# Minibinder variants against the NAD-binding component of a K+ transport system

The target is the NAD-binding component of a K+ transport system from Eubacteriales, or possibly one domain of it.

Target sequence: MNVLVVGCGKVGSRLANTLCDEGIDVSVIARTAAEADKMLEPDFKGSLLCGVPIDQDNLKKAGIESCDVVCAVTDDDNTNIMVSQLAKEVYGVKKVVSRILDPERGDIFAHFGLETVCPTKLTVEAICSAIKPMLEEKYVSFGSHMVRFTTMEIPKEFIGMTPVDIEYEENETLYAIIRADSTIEIVNNYNVVMREGDKLIFSKAI

Starting binder: MKEFDENYKLTEEDKEEIKDLLKILREHQPKLSDEIYAKIIQASVVSGPPRFDENGELSQYISEEQVYKKITE

This is the structural model for those sequences.
């Protein structure tokens, strides 16, 4: 799998390193050599090109004509949108993912069929989750769909109950129980009994 | 999106953004057709929050045809 990462800031450089560590062939377009030297690991195994990311010669030198995926992840939304549209409409890249900082732009471009990731929206959701009185929340993505997992200490009134006895929120179920001995049990039947010291993991489709 | 609104008028801000983007695109992508330029620019020129008509369809965006007409004037 060949991935072209357009952008070598904090997101782009870390993405490139992560994909390389997974054994993926990665090419990076950075704005300048100074940026690339600062952000990439000295032993980065992928290819690097420095230059204007929407330039046809630069995109071709970076391998856009044969890549499987383009990730447009610069700090500039307009650049990311233009790169994404060029990749999709001019170079026929089958998988294009765009970083969009402005949540309103991200929603509009997702509506137009661009696969987008909005860091601002994700960060707000994570902070809102972190400040609520309940414990740890984790989000897992399945393509464009998301499941929220919430961990909480067992309420006293749930001790001795089974999963059937819980009043769930919409699209929510009890996913797992962390027992007092730190073992985890996936809830795959309704006979499991909740005990003192349990931590409950709920899953909810978002 | 079913059909573009032929009566939708480009704002002055939209017109300036189209000009700026077209200049950049032609400089860096000189061999594209005007139809492709319009398509790319359409996706880049988004004014304000999404707007929806009485049928729930996205109604206030700059259509590919409006951009095409503007860049071929």
């Amino acid at each position: 799998m060949n991935v072209l990462v357009v952008g070598c800031g904090k997101v782009g450089s870390r993405l490139a390193n992560t994909l390389c560590d997974e054994g993926i062939d990665v090419s990076v377009i950075a704005r300048t050599a100074a940026e690339a030297d600062k952000m990439l690991e000295p032993d980065f195994k992928g290819s690097l090109l420095c230059g204007v990311p929407i330039d046809q010669d630069n995109l071709k030198k970076a391998g856009i004509e044969s890549c499987d995926v383009v990730c447009a992840v610069t700090d500039d939304d307009n650049t990311n949108i233009m790169v994404s549209q060029l990749a999709k409409e001019v170079y026929g890249v089958k998988k294009v993912v765009s970083r969009i900082l402005d949540p309103e732009r991200g929603d509009i471009f997702a509506h137009f069929g661009l696969e987008t990731v909005c860091p601002t929206k994700l960060t707000v959701e994570a902070i809102c989750s972190a400040i609520k009185p309940m414990l740890e929340e984790k989000y897992v993505s399945f393509g464009s769909h998301m499941v929220r997992f919430t961990t909480m200490e067992i309420p006293k009134e749930f001790i001795g109950m089974t999963p059937v006895d819980i009043e769930y929120e919409e699209n929510e179920t009890l996913y797992a129980i962390i027992r007092a001995d730190s073992t985890i049990e996936i809830v795959n039947n309704y006979n499991v009994v909740m005990r003192e010291g349990d931590k409950l993991i709920f899953s909810k489709a978002i | 999106m079913k059909e573009f609104d032929e009566n939708y008028k480009l704002t002055e801000e939209d017109k300036e953004e189209i000009k700026d983007l077209l200049k950049i695109l032609r400089e860096h992508q000189p061999k594209l057709s005007d139809e492709i330029y319009a398509k790319i620019i359409q996706a880049s020129v988004v004014s304000g929050p999404p707007r929806f008509d009485e049928n729930g369809e996205l109604s206030q965006y700059i259509s590919e045809e409006q951009v095409y007409k503007k860049i071929t004037e």

All structures and binding outcomes here are computed predictions, and none comes from an assay.

## 1. A43Y

Binder Ala43, in helix 2, rests against target Gln85 and Phe109. Tyrosine here is strongly disfavored by the calculation, and the starting design remains the running best. No reliable pose emerges, possibly because a large, rigid ring cannot fit between those target residues.

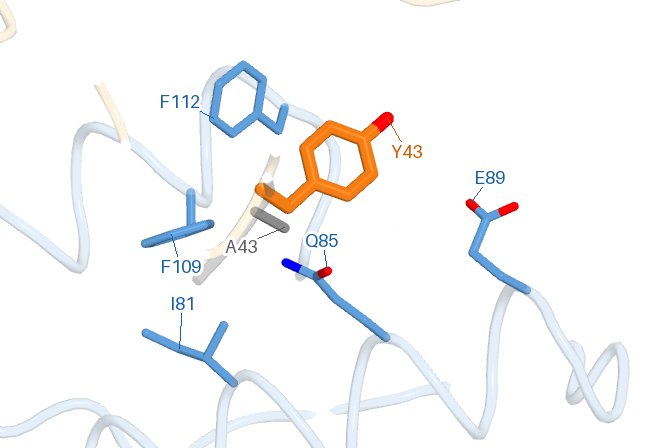
A43Y near target Gln85, Phe109 and Phe112, with the old side chain gray, the new one orange and target residues blue. Each close-up shows one of several predicted models, with close polar atoms joined by dashes; some don't hold up in repeat predictions, and the text doesn't count them.

## 2. A43M+G48S

Binder Ala43, against target Gln85 and Phe109, becomes methionine, while loop residue Gly48, which grazes target Glu104 and Ile108, becomes serine. The calculation favors the pair, making it the running best.

Met43 keeps alanine's partners and reaches target Phe112, Ser48 makes no lasting contact, and binder Phe52 now meets target Asp107 and Ile108. A flexible, nonpolar chain may suit this aromatic patch, but the gain cannot be assigned to either edit.

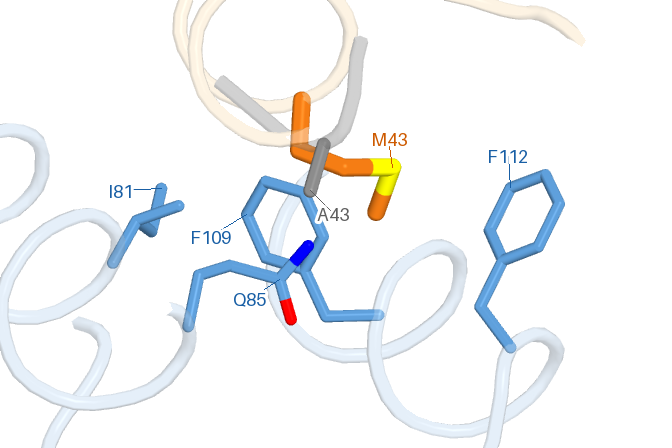
A43M beside target Ile81, Gln85, Phe109 and Phe112.

## 3. L32F+V46W

Binder Leu32, in the loop between the helices, leans on target Val90, and Val46 in helix 2 skims target Asn78 and Arg105. Enlarging both is strongly disfavored, so neither edit is kept. The binder cannot be placed with confidence, and either aromatic ring might be too bulky.

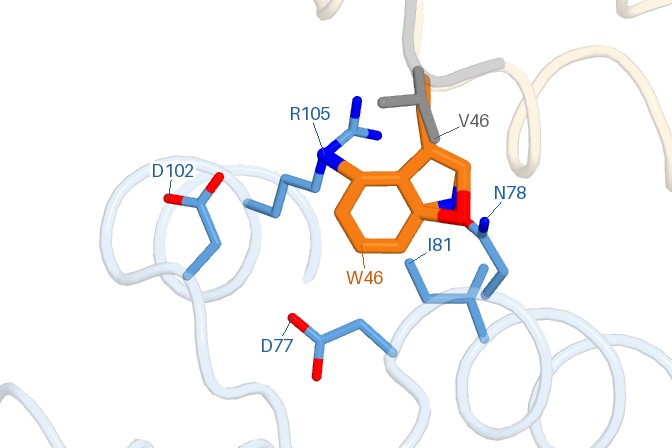
V46W with target Asn78, Ile81, Asp102 and Arg105.

## 4. L25I+P30T

Binder Leu25 in helix 1 lightly touches target Ile54 and Met82, while loop residue Pro30 brushes target Gln56. The calculation strongly disfavors this design, and it is dropped. With no dependable pose, the cause is uncertain: beta-branched isoleucine could strain the helix, or losing proline could loosen the loop.

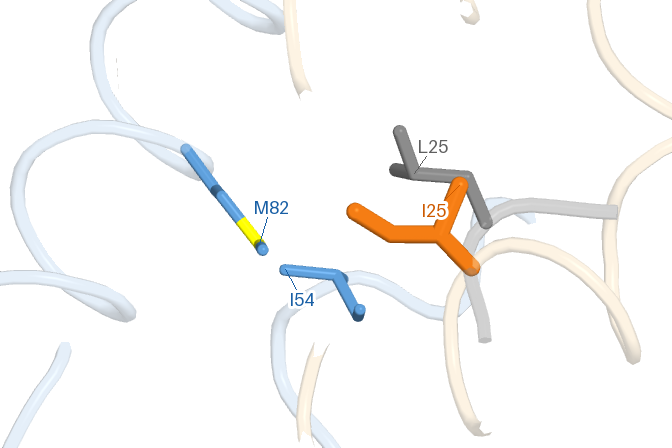
L25I next to target Ile54 and Met82.

## 5. I24F+F52L

Binder Ile24 in helix 1 just reaches target Ile54, and loop residue Phe52 lies against target Asp107, Ile108 and His111. Together the edits are strongly disfavored, leaving the running best in place. The model finds no convincing pose, so crowding at 24 cannot be told apart from lost aromatic packing at 52.

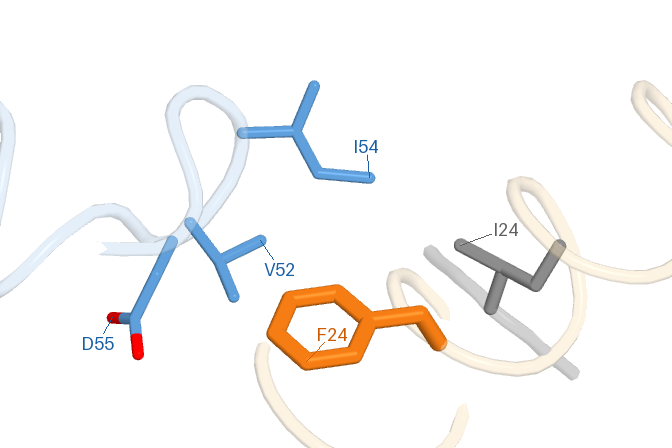
I24F near target Val52, Ile54 and Asp55.

## 6. Q29I+P50I

Both edits lie in binder loops. Gln29 hydrogen-bonds to the backbone of target Ile54 and contacts target Gln56 and Leu86, while Pro50 sits on target Ile108. This pair is strongly disfavored by the calculation and set aside.

Ile29 touches target Ile54, Asp55, Gln56 and Leu86, Ile50 still meets target Ile108, and binder Phe52 leaves target Asp107. Isoleucine's side chain cannot make glutamine's hydrogen bond, a plausible cost, although the edit at 50 may contribute.

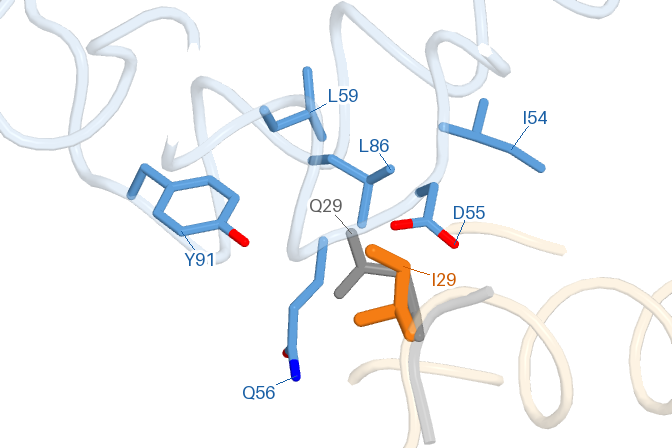
Q29I among target Ile54, Asp55, Gln56 and Leu86.

## 7. P50K

Lysine replaces binder Pro50, which contacts target Ile108. The calculation is indifferent, and proline stays. The pose shifts, Lys50 finds no steady partner, binder Phe52 loses target Asp107, and binder Leu58 loses target His111 and Phe112. These loop contacts therefore seem to count for little.

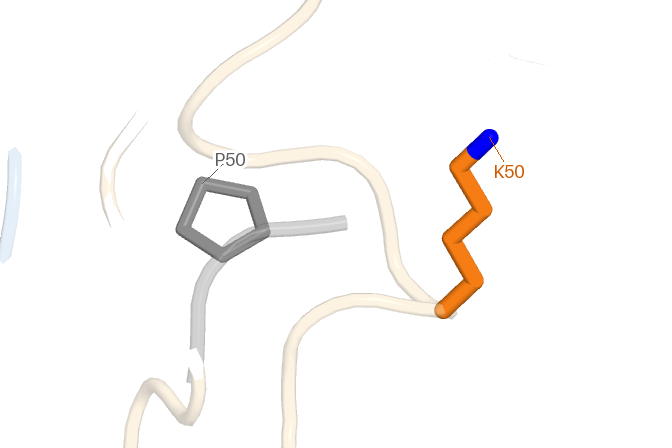
P50K with the old binder laid onto the new pose and no target residue close enough to draw.

## 8. S44V

Binder Ser44 in helix 2 makes only glancing contact with target Asn78, Ile81, Met82 and Arg105. Valine is favored by the calculation and joins the running best.

Val44 settles against target Asn78 and Ile81, and its backbone hydrogen-bonds to target Arg105. Binder Ser47 also bonds to that arginine, while binder Val46 gains target Phe112 and binder Leu58 gains target Ile108. The binder gives up Lys39's salt bridge to target Glu89, Leu21's contact with target Met82 and Phe52's with target His111. A small nonpolar group probably fills the space beside Ile81 better than a hydroxyl does.

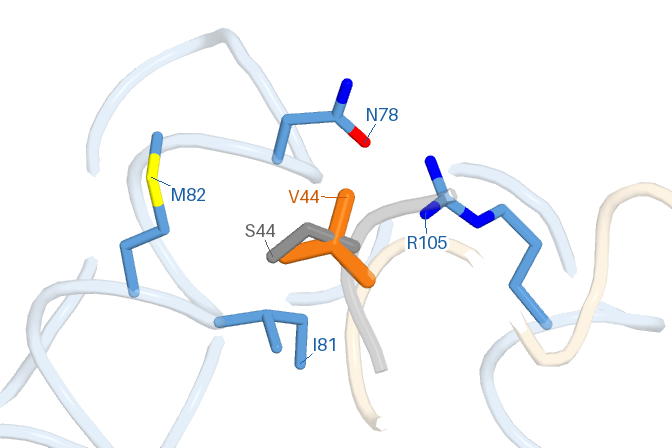
S44V facing target Asn78, Ile81, Met82 and Arg105.

## 9. L32E

Binder Leu32, the loop residue against target Val90, becomes glutamate. The calculation strongly disfavors the edit, so leucine is retained. No trustworthy pose remains, likely because a carboxylate is costly to strip of water against a nonpolar valine.

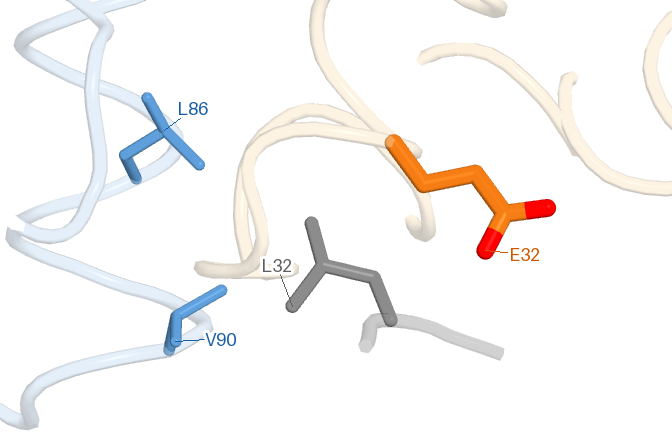
L32E laid onto the earlier design's pose, near target Leu86 and Val90.

## 10. M43A

Binder Met43, now touching target Ile81, Gln85, Phe109, Phe112 and Leu114, returns to alanine. The design is neither favored nor disfavored, and Met43 is carried forward.

Ala43 reaches only Gln85, but binder Leu21 and Tyr61 pick up target Met82 and Phe112, respectively. Those contacts may compensate, and methionine appears dispensable in this background.

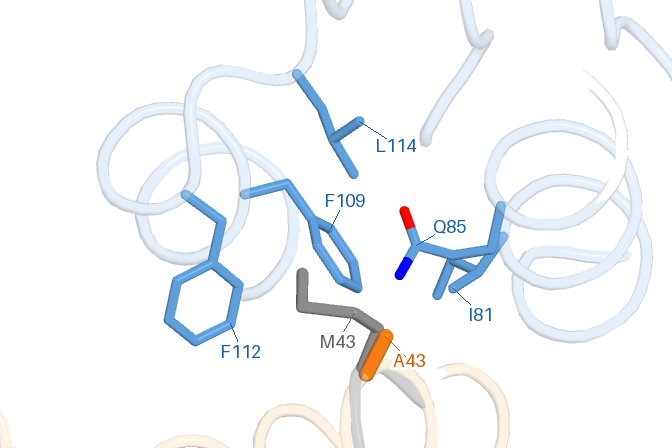
M43A with target Ile81, Gln85, Phe109, Phe112 and Leu114.

## 11. L58N+Q60Y

Binder loop residue Leu58 rests on target Ile108 and His111, whereas nearby Gln60 has no regular partner. The calculation rates this design level with the running best, which stands. Neither new residue holds a target contact, suggesting that Leu58's packing adds little.

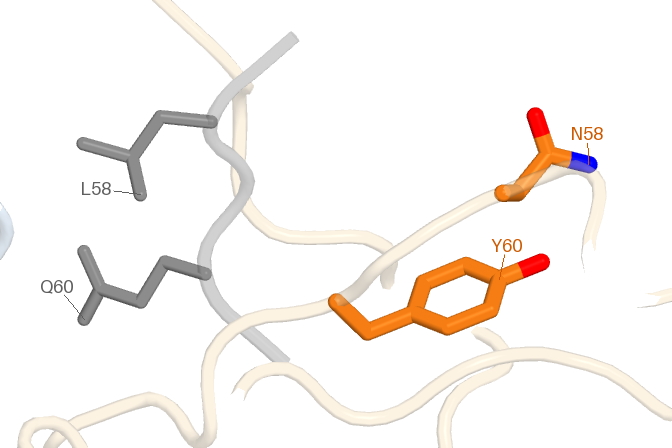
L58N+Q60Y with the old binder laid onto the new pose and no target residue within drawing range.

## 12. F52R+L58K

Positive charges replace binder loop residues Phe52, now only grazing target Glu104, and Leu58, against target Ile108 and His111. The prediction hardly moves, and the edits are not kept.

Arg52 has no stable contact, Lys58 merely brushes Glu104, and the backbone of binder Ser47 gains a hydrogen bond to target Arg105. Both charges probably remain mostly in water, as neither forms a salt bridge with the target.

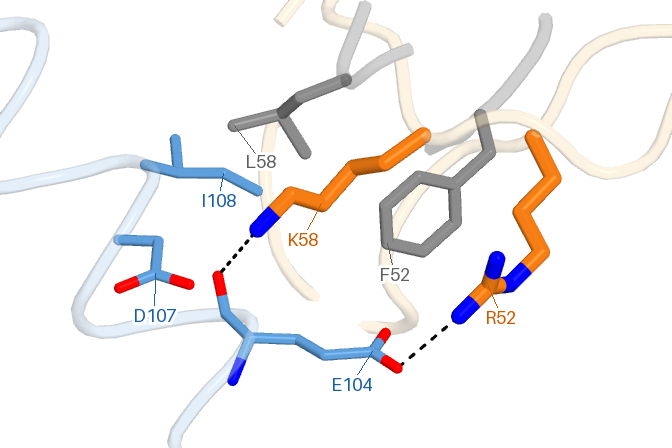
F52R+L58K near target Glu104, Asp107 and Ile108, with the old binder laid onto the new pose.

## 13. Q42F

Binder Gln42 in helix 2 faintly touches target Phe112. The calculation shows no preference for phenylalanine, so glutamine stays. Phe42 lies against Phe112 and binder Met1 reaches target Ile108, while binder Ser47 adds a backbone bond to target Arg105. Binder Met43 loses target Leu114, so gains and losses may cancel.

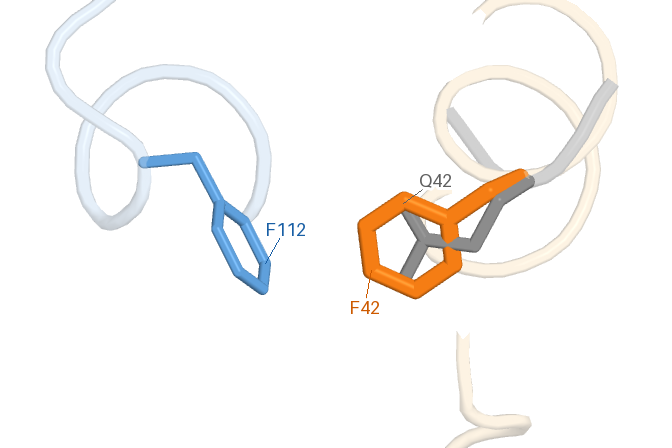
Q42F beside target Phe112.

## 14. I24Y+L32V

Binder Ile24 in helix 1 skims target Ile54, and loop residue Leu32 contacts target Val90. The combination is strongly disfavored by the calculation and discarded.

Yet Tyr24 meets target Val52, Ile54 and Asp55 and hydrogen-bonds to the aspartate, Val32 still touches Val90, and binder Leu21 regains target Met82. These contacts do not explain the result. Position 32 may need leucine's shape, or position 24 may tolerate rings poorly.

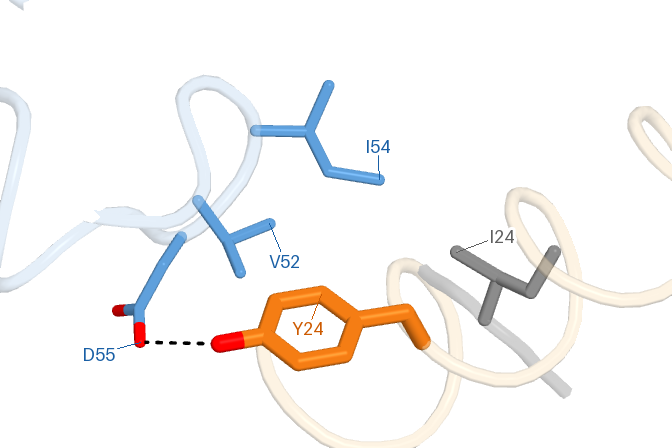
I24Y alongside target Val52, Ile54 and Asp55.

## 15. L25F+H28N

In binder helix 1, Leu25 contacts target Met82. Binder His28 lies across target Val52, Ile54 and Asp55, hydrogen-bonds to Asp55 and shares a backbone-to-backbone bond with target Gln56. The calculation disfavors the design, and the running best holds.

Phe25 adds target Leu86, while Asn28 keeps the backbone bond but loses Val52 and the bond to Asp55. Binder Ile40 loses target Met82, and binder Val44 loses target Asn78 and Arg105, though Ser47's backbone bonds to that arginine. Asparagine may be too short, or phenylalanine may nudge helix 2.

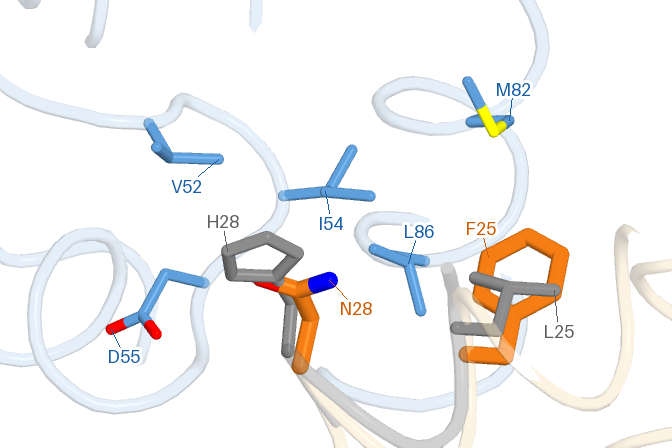
L25F+H28N with target Val52, Ile54, Asp55, Met82 and Leu86.

## 16. P50K

In the running best, which now carries Val44, binder loop residue Pro50 has no persistent target contact. Lysine is favored by the calculation, and this design becomes the running best.

Lys50 has no steady partner either. Binder Ser47 gains a backbone bond to target Arg105 and binder Phe52 settles on target Glu104, while binder Val46 leaves target Phe112. The benefit looks indirect, perhaps from a freer loop. In design 7, the same edit removed a contact with target Ile108, which may have offset any gain.

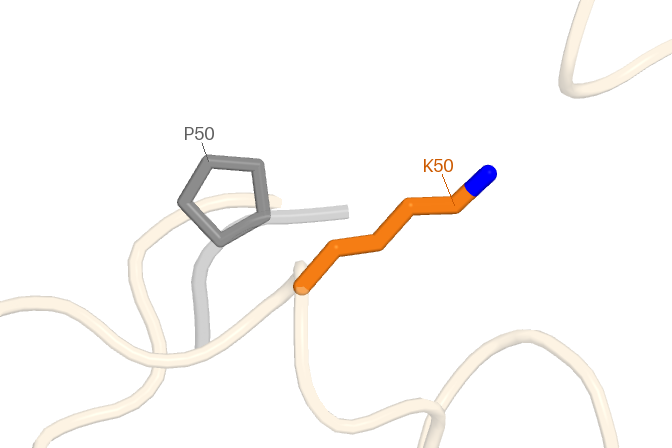
P50K with the old binder overlaid on the new pose and no target residue near enough to show.

## 17. S47M

Binder Ser47 in helix 2 touches target Arg105 and Phe109, hydrogen-bonding to the arginine through both side chain and backbone. Methionine is disfavored, so serine stays.

Met47 adds target Ile81 and Leu114 and keeps the backbone bond, but lacks the hydroxyl. Among other rearrangements, binder Met43 trades target Phe109 for Ile81, and binder Val44 loses its bond to Arg105. The polar bonds seem worth more than the added packing.

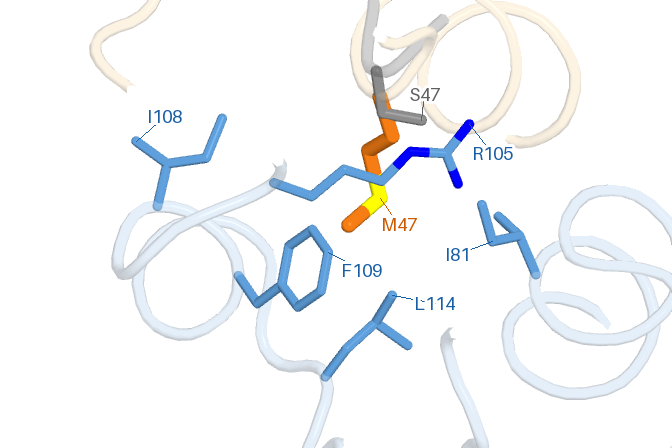
S47M among target Ile81, Arg105, Phe109 and Leu114.

## 18. K39N+F52Y

Binder Lys39 in helix 2 leans on target Glu89, and loop residue Phe52 on target Glu104 and Ile108. The calculation finds little difference, and neither edit is adopted.

Asn39 hydrogen-bonds to target Gln85, Tyr52 bonds to the backbone of Glu104 but leaves Ile108, and binder Gln29 bonds to target Tyr91. The new bonds may only repay the cost of displacing water.

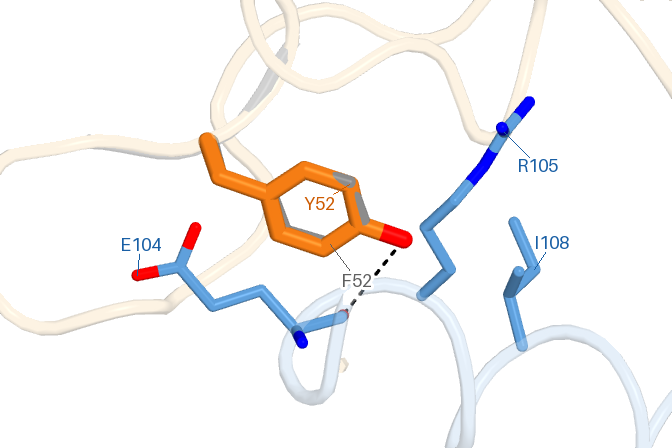
F52Y near target Glu104, Arg105 and Ile108.

## What the predictions favor

The overall best is design 16, carrying A43M+S44V+G48S+P50K. The calculation strongly favors it over the start, and its interface is predicted with confidence.

Final binder: MKEFDENYKLTEEDKEEIKDLLKILREHQPKLSDEIYAKIIQMVVVSSPKRFDENGELSQYISEEQVYKKITE

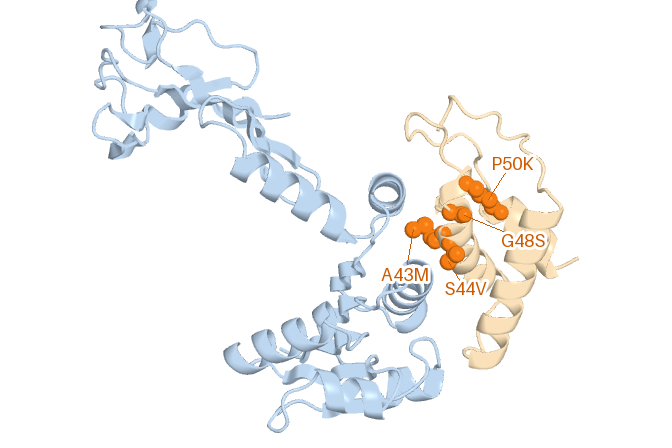
The final complex, with the target pale blue, the binder pale orange and side chains that differ from the start as orange spheres.

On binder helix 2, the predictions favor a compact nonpolar residue at 44, against target Asn78 and Ile81, and a small hydroxyl at 47 that bonds to target Arg105. Binder Ile40 covers target Met82, Gln85 and Leu86. Position 43 accepts methionine or alanine, but tyrosine is strongly disfavored.

Around the end of helix 1, they favor keeping binder His28 and Gln29 for hydrogen bonds to the target stretch from Ile54 to Gln56, along with Pro30 and with Leu25 against target Met82. That evidence comes from paired edits. The case for a nonpolar residue at 32, against target Val90, also has a single edit behind it.

Binder positions 39, 42, 52, 58 and 60 appear tolerant, and lysine at 50 helps only in the background containing Val44. The predictions argue against a negative charge at 32, against trading the hydrogen bonds at 29 or 47 for nonpolar contact and, less certainly, against aromatic rings at 24, 32 or 46.